# Designing a minibinder against a PIN domain-containing protein

The target is a PIN domain-containing protein from Pseudomonadota.

Target sequence: MNEGPRLIVLDTNVVLDILHFDEALTRPLRTALETGILHGAVSEATFGEWTRVLTYPVFRLSPAHQAERSATYRAWCDFFTPPAVTGVARCRDRDDQKFLDLAAGLSIPLVSKDRAVLKLRRRRHPQPLIFSPLDACAWLAGGS

Starting binder sequence: DDEYEAMVMAIIEDFDDLEEIEEFMRHLVKLLSPSRIKKMIEAARKLKANRKELGLSDEKIEKLEHILEILKAAYDDYEDDDFYLDQ

The two are predicted to dock like this:
């Protein structure tokens, strides 16, 4: 019987879909975060990427809106120093490795849209469990 | 009002040269869905077509063309994929 919130690592591209683009596909994830069924796990490096992305001129966010988005995601998350771990899947894109390391170190799933990350699901080695946003929504629905 | 035209214009105005644009665009395309990349392609084409009305310099047109090349390459990667990732 699962009585606590499920803990998950979210790639920045998924957080953007939830909090900036308000994508219909990710709304079940947003609802789960808002109601406390799901919690985010972040490190200084992964949360730092979120705050940096919020400053990109392409998103045209005022400092007040940047602060609001940052605070919203922060409220859904707990901070961790990534545990030491071996056997973590290696991603060719080094900017994504911090998400894999965190998820593997905590033994929790990673949700990502990144093709390089999703291709790692094909490996035979122990990995963090990796979901697309669609897979994560199905996982939430099936886990009750 | 076209928010994607505003997004493309922000990129053109924020960066000084093509190398900076290339580096930024490589990061940006990983954050966007294929449908949003497609919308940015159409927005960039529209801005280029309307250069005279918008007063876009040759320098800004060169930046637009570079952005368009990168967006198209990223979009084609999704269309050519054996694995369908996300919309």
């Amino acid at each position: 019987m699962n009585e606590g919130p499920r803990l998950i690592v979210l790639d920045t591209n998924v957080v953007l879909d939830i909090l900036h683009f308000d994508e219909a596909l990710t709304r079940p994830l947003r609802t789960a975060l808002e109601t406390g069924i799901l919690h985010g796990a972040v490190s200084e490096a992964t949360f730092g990427e979120w705050t940096r992305v919020l400053t990109y001129p392409v998103f045209r966010l005022s400092p007040a809106h940047q602060a609001e988005r940052s605070a919203t995601y922060r409220a859904w998350c707990d901070f961790f120093t990534p545990p030491a771990v071996t056997g973590v899947a290696r991603c060719r894109d080094r900017d994504d490795q911090k998400f894999l390391d965190l998820a593997a170190g905590l033994s929790i799933p990673l949700v990502s849209k990144d093709r390089a990350v999703l291709k790692l699901r094909r490996r035979r080695h122990p990995q963090p469990l990796i979901f697309s946003p669609l897979d994560a929504c199905a996982w939430l629905a099936g886990g009750s | 009002d076209d928010e994607y035209e505003a997004m493309v214009m922000a990129i053109i105005e924020d960066f000084d040269d093509l190398e900076e644009i290339e580096e930024f665009m490589r990061h940006l395309v990983k954050l966007l869905s294929p449908s949003r990349i497609k919308k940015m392609i159409e927005a960039a084409r529209k801005l280029k077509a309307n250069r005279k009305e918008l007063g876009l310099s040759d320098e800004k047109i060169e930046k637009l063309e570079h952005i368009l090349e990168i967006l198209k390459a990223a979009y084609d990667d999704y269309e050519d994929d054996d694995f369908y990732l996300d919309q």

All structures and binding effects described here are predicted by computation, and none has been measured in a laboratory.

## The first and fifth helices

What happens when the binder takes two replacements, D to G at position 14 and Y to W at position 84? D14, in its first helix, rests against the target's P57, while Y84, in its fifth, has no lasting contact.

Predicted binding is improved, and this design becomes the baseline, the best so far, on which the next step builds. G14 has no steady partner and W84 only grazes the target's R122. These contacts do not explain the gain, and neither replacement can be credited alone.

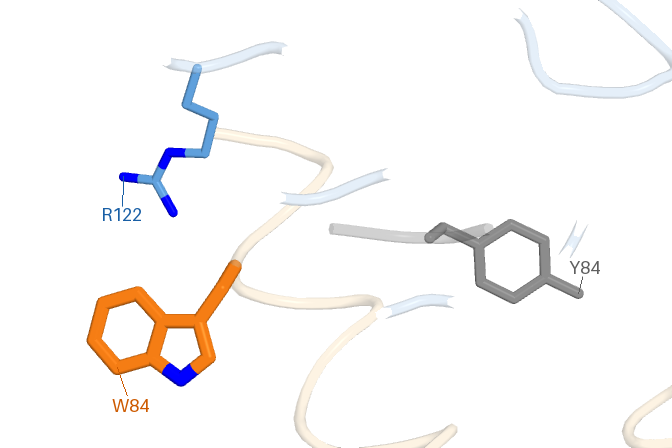
Y to W at position 84 near the target's R122, with the old binder overlaid on the new pose, the old side chain in gray, the new one in orange and target residues in blue. Here and below, any dashes link polar atoms that lie close in one sampled model; the description keeps to bonds found in a majority of the models.

Does D to N at position 86 matter? This fifth-helix aspartate makes no steady contact with the target.

Predicted binding is essentially unchanged, so the baseline stays. N86 finds no partner either, which probably explains why removing the charge matters so little.

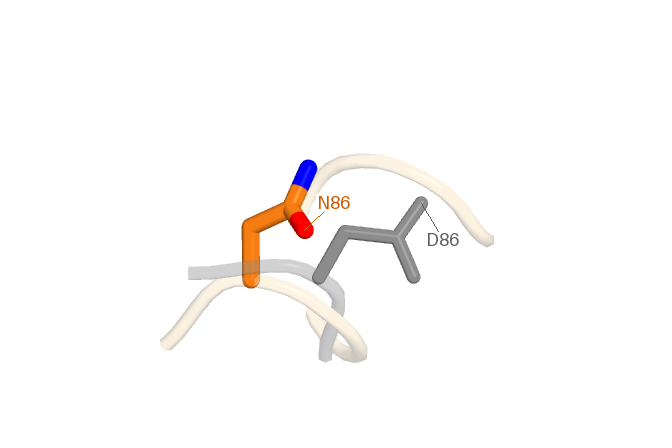
D to N at position 86, with no target residue near enough to draw.

How does the first helix respond to M to Y at position 7? The methionine lies against the target's V58.

The variant scores far below the baseline. Y7 keeps V58, reaches the target's F59 and hydrogen-bonds to its H20, and the binder's R36 now packs against the target's E23. Added contacts evidently need not mean a better fit: a rigid ring may sit less comfortably here than a flexible chain.

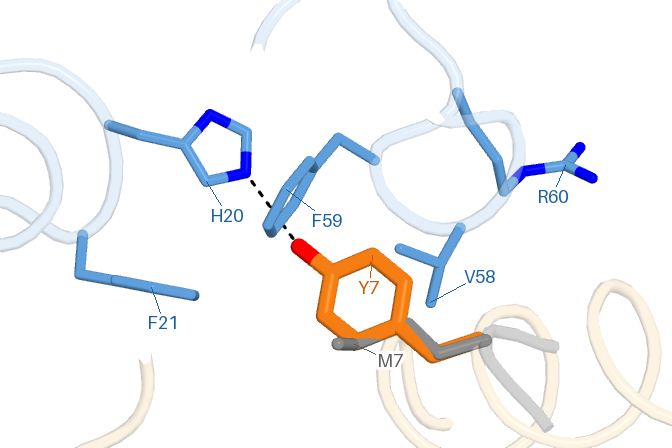
M to Y at position 7, with the target's H20, F21, V58, F59 and R60.

## The hydrophobic surface from L16 to F59

What follows from I to F at position 11 together with L to S at position 31? The binder's I11, in the first helix, touches the target's V58. L31, in the second, nestles among the target's T12, N13, L16, V53 and Y56.

Computed binding goes down sharply, and no reliable bound arrangement emerges. A small polar serine would probably leave the leucine's pocket unfilled, but the larger ring at position 11 could also be responsible.

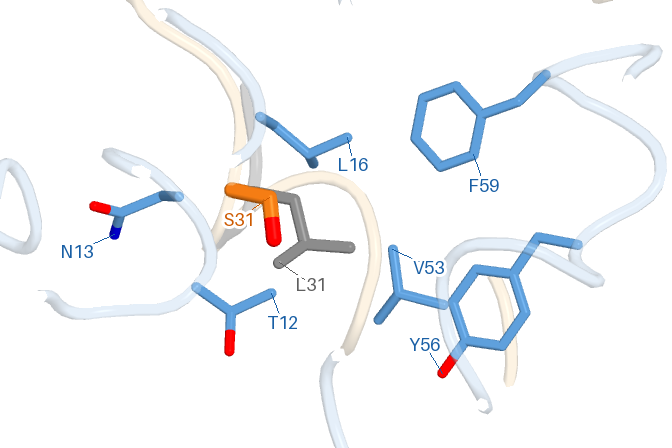
L to S at position 31, with the variant overlaid on the earlier pose beside the target's T12, N13, L16, V53, Y56 and F59.

What is the effect of L to H at position 32? This leucine, in the loop after the binder's second helix, leans on the target's F21.

Predicted binding is greatly reduced, and the binder cannot be placed with confidence. Histidine is more polar and differently shaped, so the contact with F21 may depend on leucine's particular nonpolar fit.

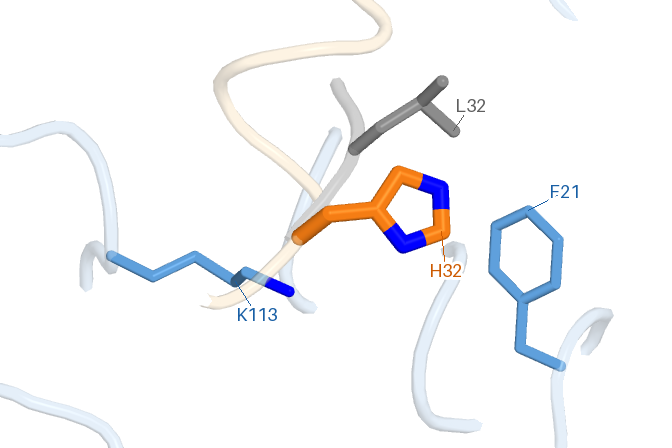
L to H at position 32, with the target's F21 and K113.

Suppose A to L at position 10, F to I at position 24 and L to I at position 32 arrive together: how does the binder fare? A10 touches the target's P57 and R60, F24 in the second helix touches Y56 and V58, and L32 touches F21.

It scores far below the baseline. L10 and I32 keep their partners, but I24 loses V58. The binder's A6 also leaves the target's R60, and its L31 leaves Y56. New contacts from its F15 to the target's P57, and from its H27 to E49 and Y56, do not compensate. All three replacements are nonpolar, which points to shape, though the blame cannot be assigned.

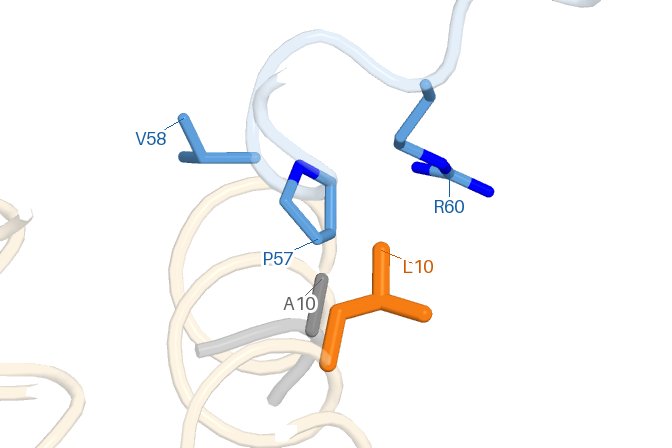
A to L at position 10, with the target's P57, V58 and R60.

What about K to R at position 30, L to I at position 32 and R to F at position 36? K30, in the second helix, forms salt bridges with the target's D93 and D95 and a backbone hydrogen bond with N13. L32 and the third helix's R36 both touch the target's F21, and R36 also pairs with E23.

Here computed binding goes down steeply. R30 retains only D93, I32 just brushes F21 and K113, and F36 keeps F21 but cannot form a salt bridge. The binder's H27 gains the target's Y56, while its L31 loses L16. Lost polar bonds and looser packing may both contribute.

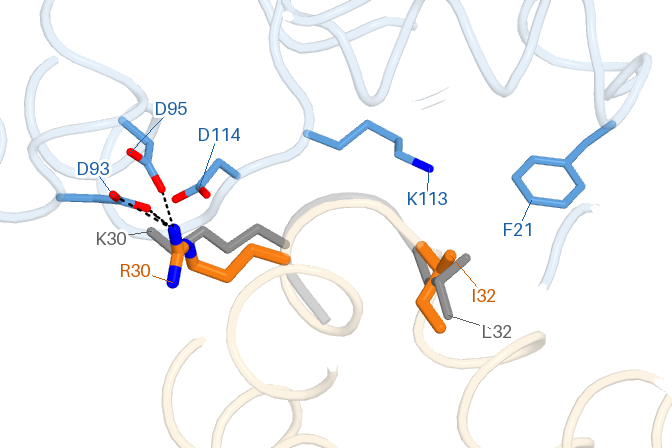
K to R at position 30 and L to I at position 32, with the target's F21, D93, D95, K113 and D114.

What does M to L at position 7 do, where the methionine meets the target's V58?

Predicted binding is greatly reduced, leaving no dependable pose. Leucine is about as large as methionine and also nonpolar, but it is branched. Taken with the tyrosine result, this suggests that the site needs a slender, flexible chain.

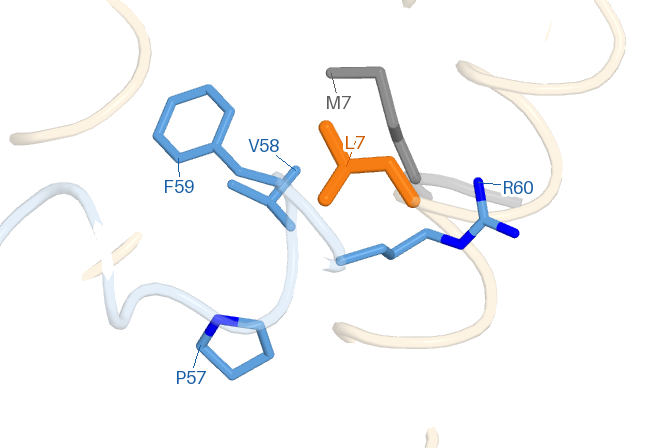
M to L at position 7, with the variant overlaid on the earlier pose beside the target's P57, V58, F59 and R60.

## Around the target's R115 and R60

How much changes with D to N at position 81? The aspartate, in the loop before the binder's fifth helix, rests on the target's R115 and forms salt bridges with it and K119.

Predicted binding is about unchanged, and the baseline is kept. N81 has no lasting contact, so those salt bridges seem to contribute little, as is common for charge pairs exposed to water.

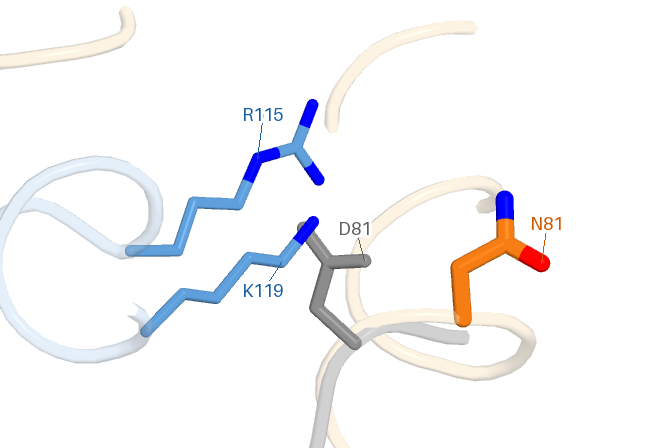
D to N at position 81, with the target's R115 and K119.

Where does A to G at position 10 lead? This first-helix alanine sits against the target's P57 and R60.

The design scores far below the baseline. G10 only skims P57, and the binder's D81 loses its salt bridge to the target's R115. In this setting, the methyl group may supply packing or helix stability that nothing else makes up for.

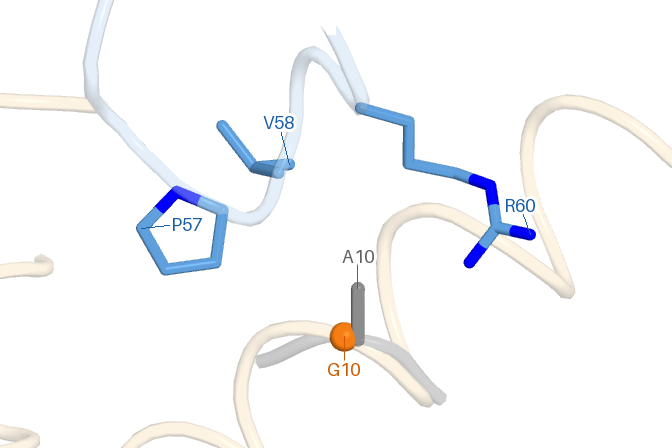
A to G at position 10, with the target's P57, V58 and R60.

And if A to G at position 10 comes with E to M at position 3 and A to E at position 6? In the binder's first helix, E3 grazes the target's R60, A6 packs against it, and A10 touches both it and P57.

Computed binding goes up, and all three replacements enter the baseline. M3 lies against the target's F21, E6 forms a salt bridge with R60, and G10 lightly touches P57, V58 and R60. The binder's E13 also pairs with R60, its F15 meets P57 and its R36 pairs with D17, although its K30 loses the bond to N13.

Since glycine alone lowers predicted binding, the gain requires at least one of its companions. The helix may settle differently, with glycine allowing a close approach while other residues supply the grip.

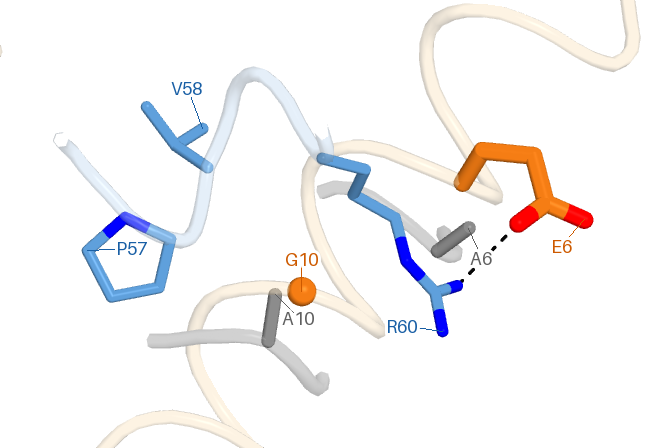
A to G at position 10 and A to E at position 6, with the target's P57, V58 and R60.

What comes of D to R at position 81 with F to V at position 83? The binder's D81 pairs with the target's R115 and K119, whereas F83, in the fifth helix, has no steady partner in this baseline.

Predicted binding is reduced, although the binder's K30 regains its bond to the target's N13. R81 lies against R115, bringing positive charges together, and V83 makes no lasting contact. Repulsion would explain why arginine differs from the tolerated asparagine, but a cost from valine cannot be excluded.

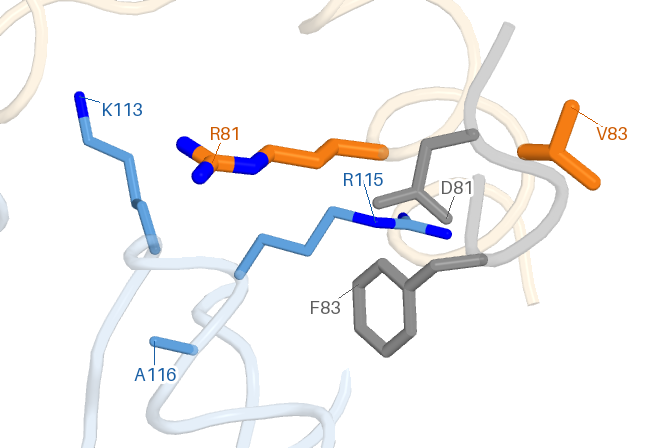
D to R at position 81 and F to V at position 83, with the old binder overlaid on the new pose beside the target's K113, R115 and A116.

## The target's P57, V58 and F59

How does L to F at position 28 play out? This second-helix leucine touches the target's V58.

The variant scores above the baseline and takes its place. F28 keeps V58 and extends to the target's F59. The larger ring probably fills available space and buries more nonpolar surface against an aromatic neighbor.

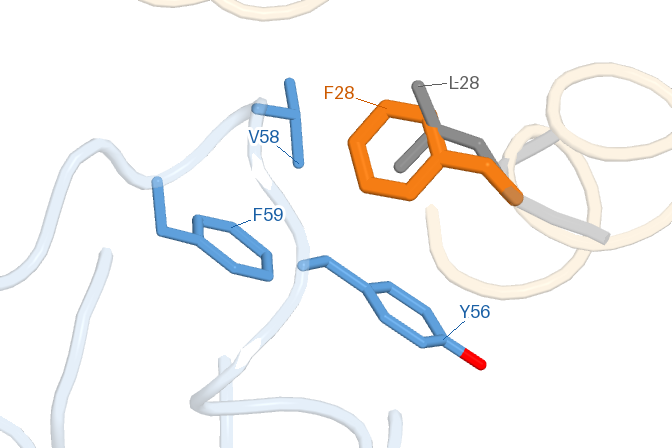
L to F at position 28, with the target's Y56, V58 and F59.

What results from M to F at position 7, G to S at position 14 and F to Y at position 83? The binder's M7 now touches the target's F21 and V58, while G14 brushes P57 and F83 brushes R122.

Computed binding goes down a long way. F7 keeps only V58, S14 still brushes P57, and Y83 has no steady partner. The binder's M3 and Y4 lose the target's F21 and its E13 loses R60, although its H27 bonds to D95 and its L31 meets Y56. Given the earlier results at position 7, F7 may be dislodging the first helix, but this step does not isolate it.

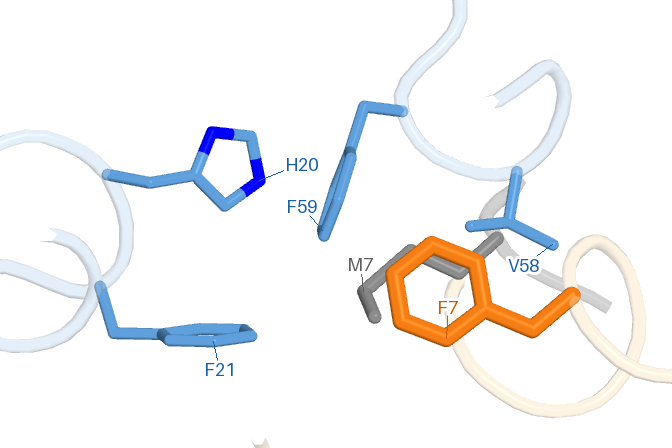
M to F at position 7, with the target's H20, F21, V58 and F59.

What if G to A at position 10 is combined with D to E at position 77? G10 lightly touches the target's P57, V58 and R60. D77, in the fourth helix, holds the target's R115 through a backbone hydrogen bond and a salt bridge.

Predicted binding is reduced. A10 presses against V58 and R60, and the binder's Y4 loses the target's F21. E77 keeps the backbone bond but not the salt bridge. The restored methyl group may now nudge the first helix away, though either replacement could carry the cost.

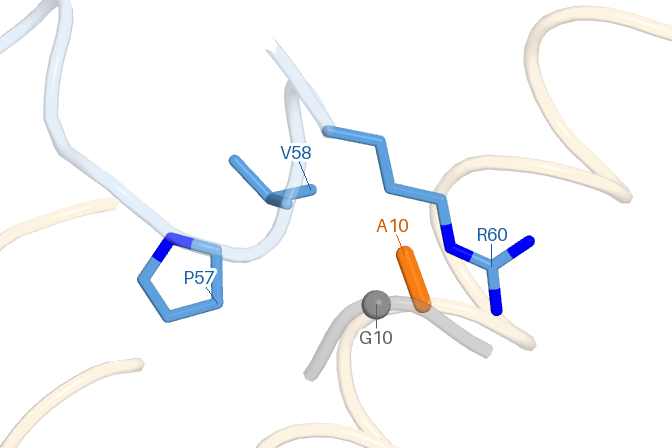
G to A at position 10, with the target's P57, V58 and R60.

## The polar rim and nearby packing

What does D to Q at position 77 do by itself? The aspartate again starts with a backbone bond and a salt bridge to the target's R115.

Predicted binding is effectively unchanged, so D77 stays. Q77 preserves the backbone bond, but both its own salt bridge and that of the binder's D81 to R115 disappear. These pairs appear dispensable, which points tentatively to alanine as the cause of the previous step's decline.

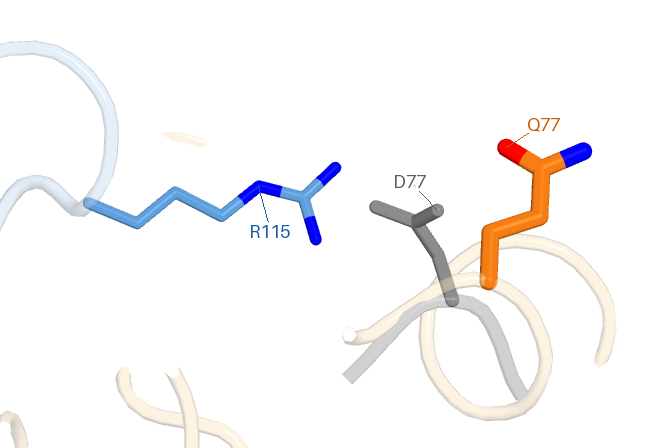
D to Q at position 77, with the target's R115.

How does the third helix take R to Q at position 36? The arginine pairs with the target's D17 and E23, rests on F21 and lies near the positively charged K113.

Computed binding goes up, giving a new baseline. Q36 keeps F21 and hydrogen-bonds to D17, E23 and K113. A neutral amide both donates and accepts hydrogen bonds, so it probably suits these mixed charges better, avoiding repulsion from K113. The binder's M7 also gains the target's H20, its L31 makes a backbone bond to K113, and its F83 reaches K119.

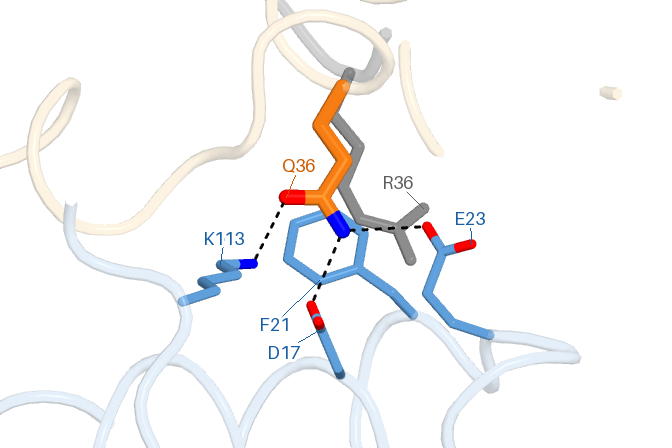
R to Q at position 36, with the target's D17, F21, E23 and K113.

What is the effect of M to F at position 7 alongside F to I at position 24? The binder's M7 spans the target's H20, F21 and V58, and its F24 covers Y56 and V58.

This pair scores far below the baseline, and the binder shifts on the target. F7 touches V58 and F59, while I24 keeps only V58. The binder's E6 and E13 lose R60 and its M3 loses H20, as new contacts form from its Y4 to E23, F15 to V58 and F28 to F21. Both replacements probably alter the packing around V58, and their effects cannot be separated.

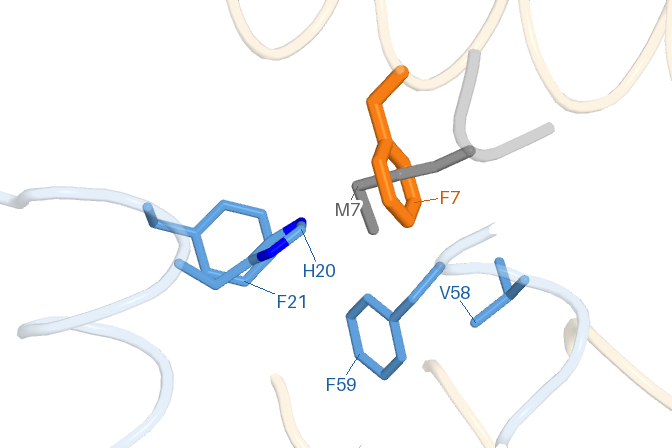
M to F at position 7, with the target's H20, F21, V58 and F59.

Does Y to F at position 78 make a difference? This fourth-helix tyrosine lies against the target's R115.

Predicted binding is nearly unchanged, and the baseline stands. F78 keeps that contact, though the binder's F83 loses the target's L118. The hydroxyl seems unnecessary, since either ring can rest against arginine.

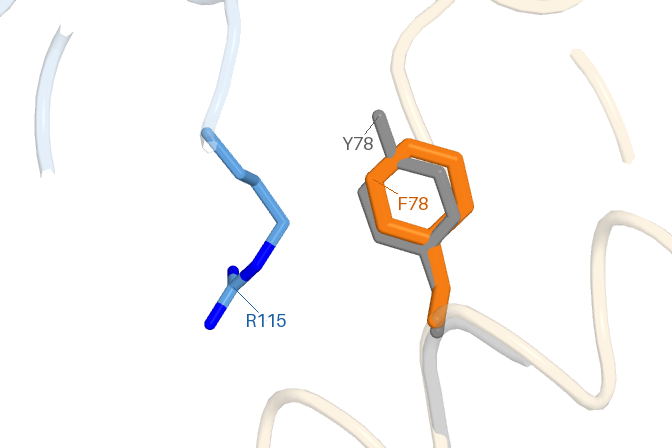
Y to F at position 78, with the target's R115.

## What the predictions favor

The best design is the baseline set by R to Q at position 36. It also carries M3, E6, G10, G14, F28 and W84, has a confidently modelled interface, and scores far above the start in predicted binding.

Final binder sequence: DDMYEEMVMGIIEGFDDLEEIEEFMRHFVKLLSPSQIKKMIEAARKLKANRKELGLSDEKIEKLEHILEILKAAYDDYEDDDFWLDQ

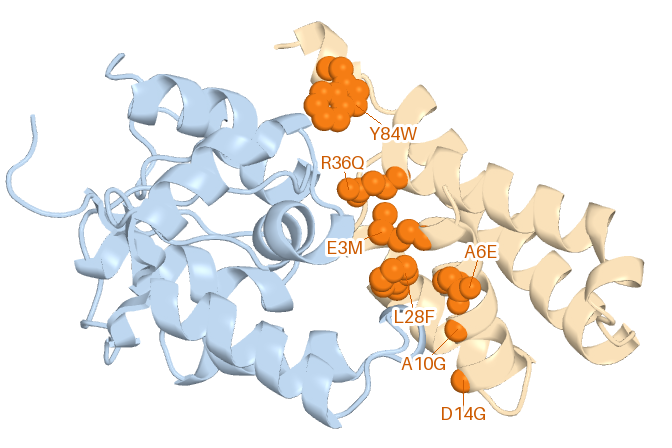
The whole final complex, with the target in pale blue, the binder in pale orange and side chains that differ from the start as orange spheres.

The predictions favor closely fitted nonpolar side chains over the target's H20, F21 and Y56 to F59: flexible methionine at binder position 7, phenylalanine at 28 and leucine at 32. The binder's I11 and F24 on V58, and its L31 by L16 and V53, also look worth keeping, although they change only in combinations. At the first helix, M3, E6 and G10 are favored as a set, with acidic side chains facing the target's R60.

Among the target's D17, E23 and K113, the predictions prefer neutral, hydrogen-bonding glutamine at binder position 36. The edge near the target's R115 is more forgiving, accepting an amide at binder position 77 or 81 and either tested ring at 78.

They argue against rings or branching at position 7, histidine at 32, glycine at 10 without its companions and, less certainly, a positive charge beside the target's R115.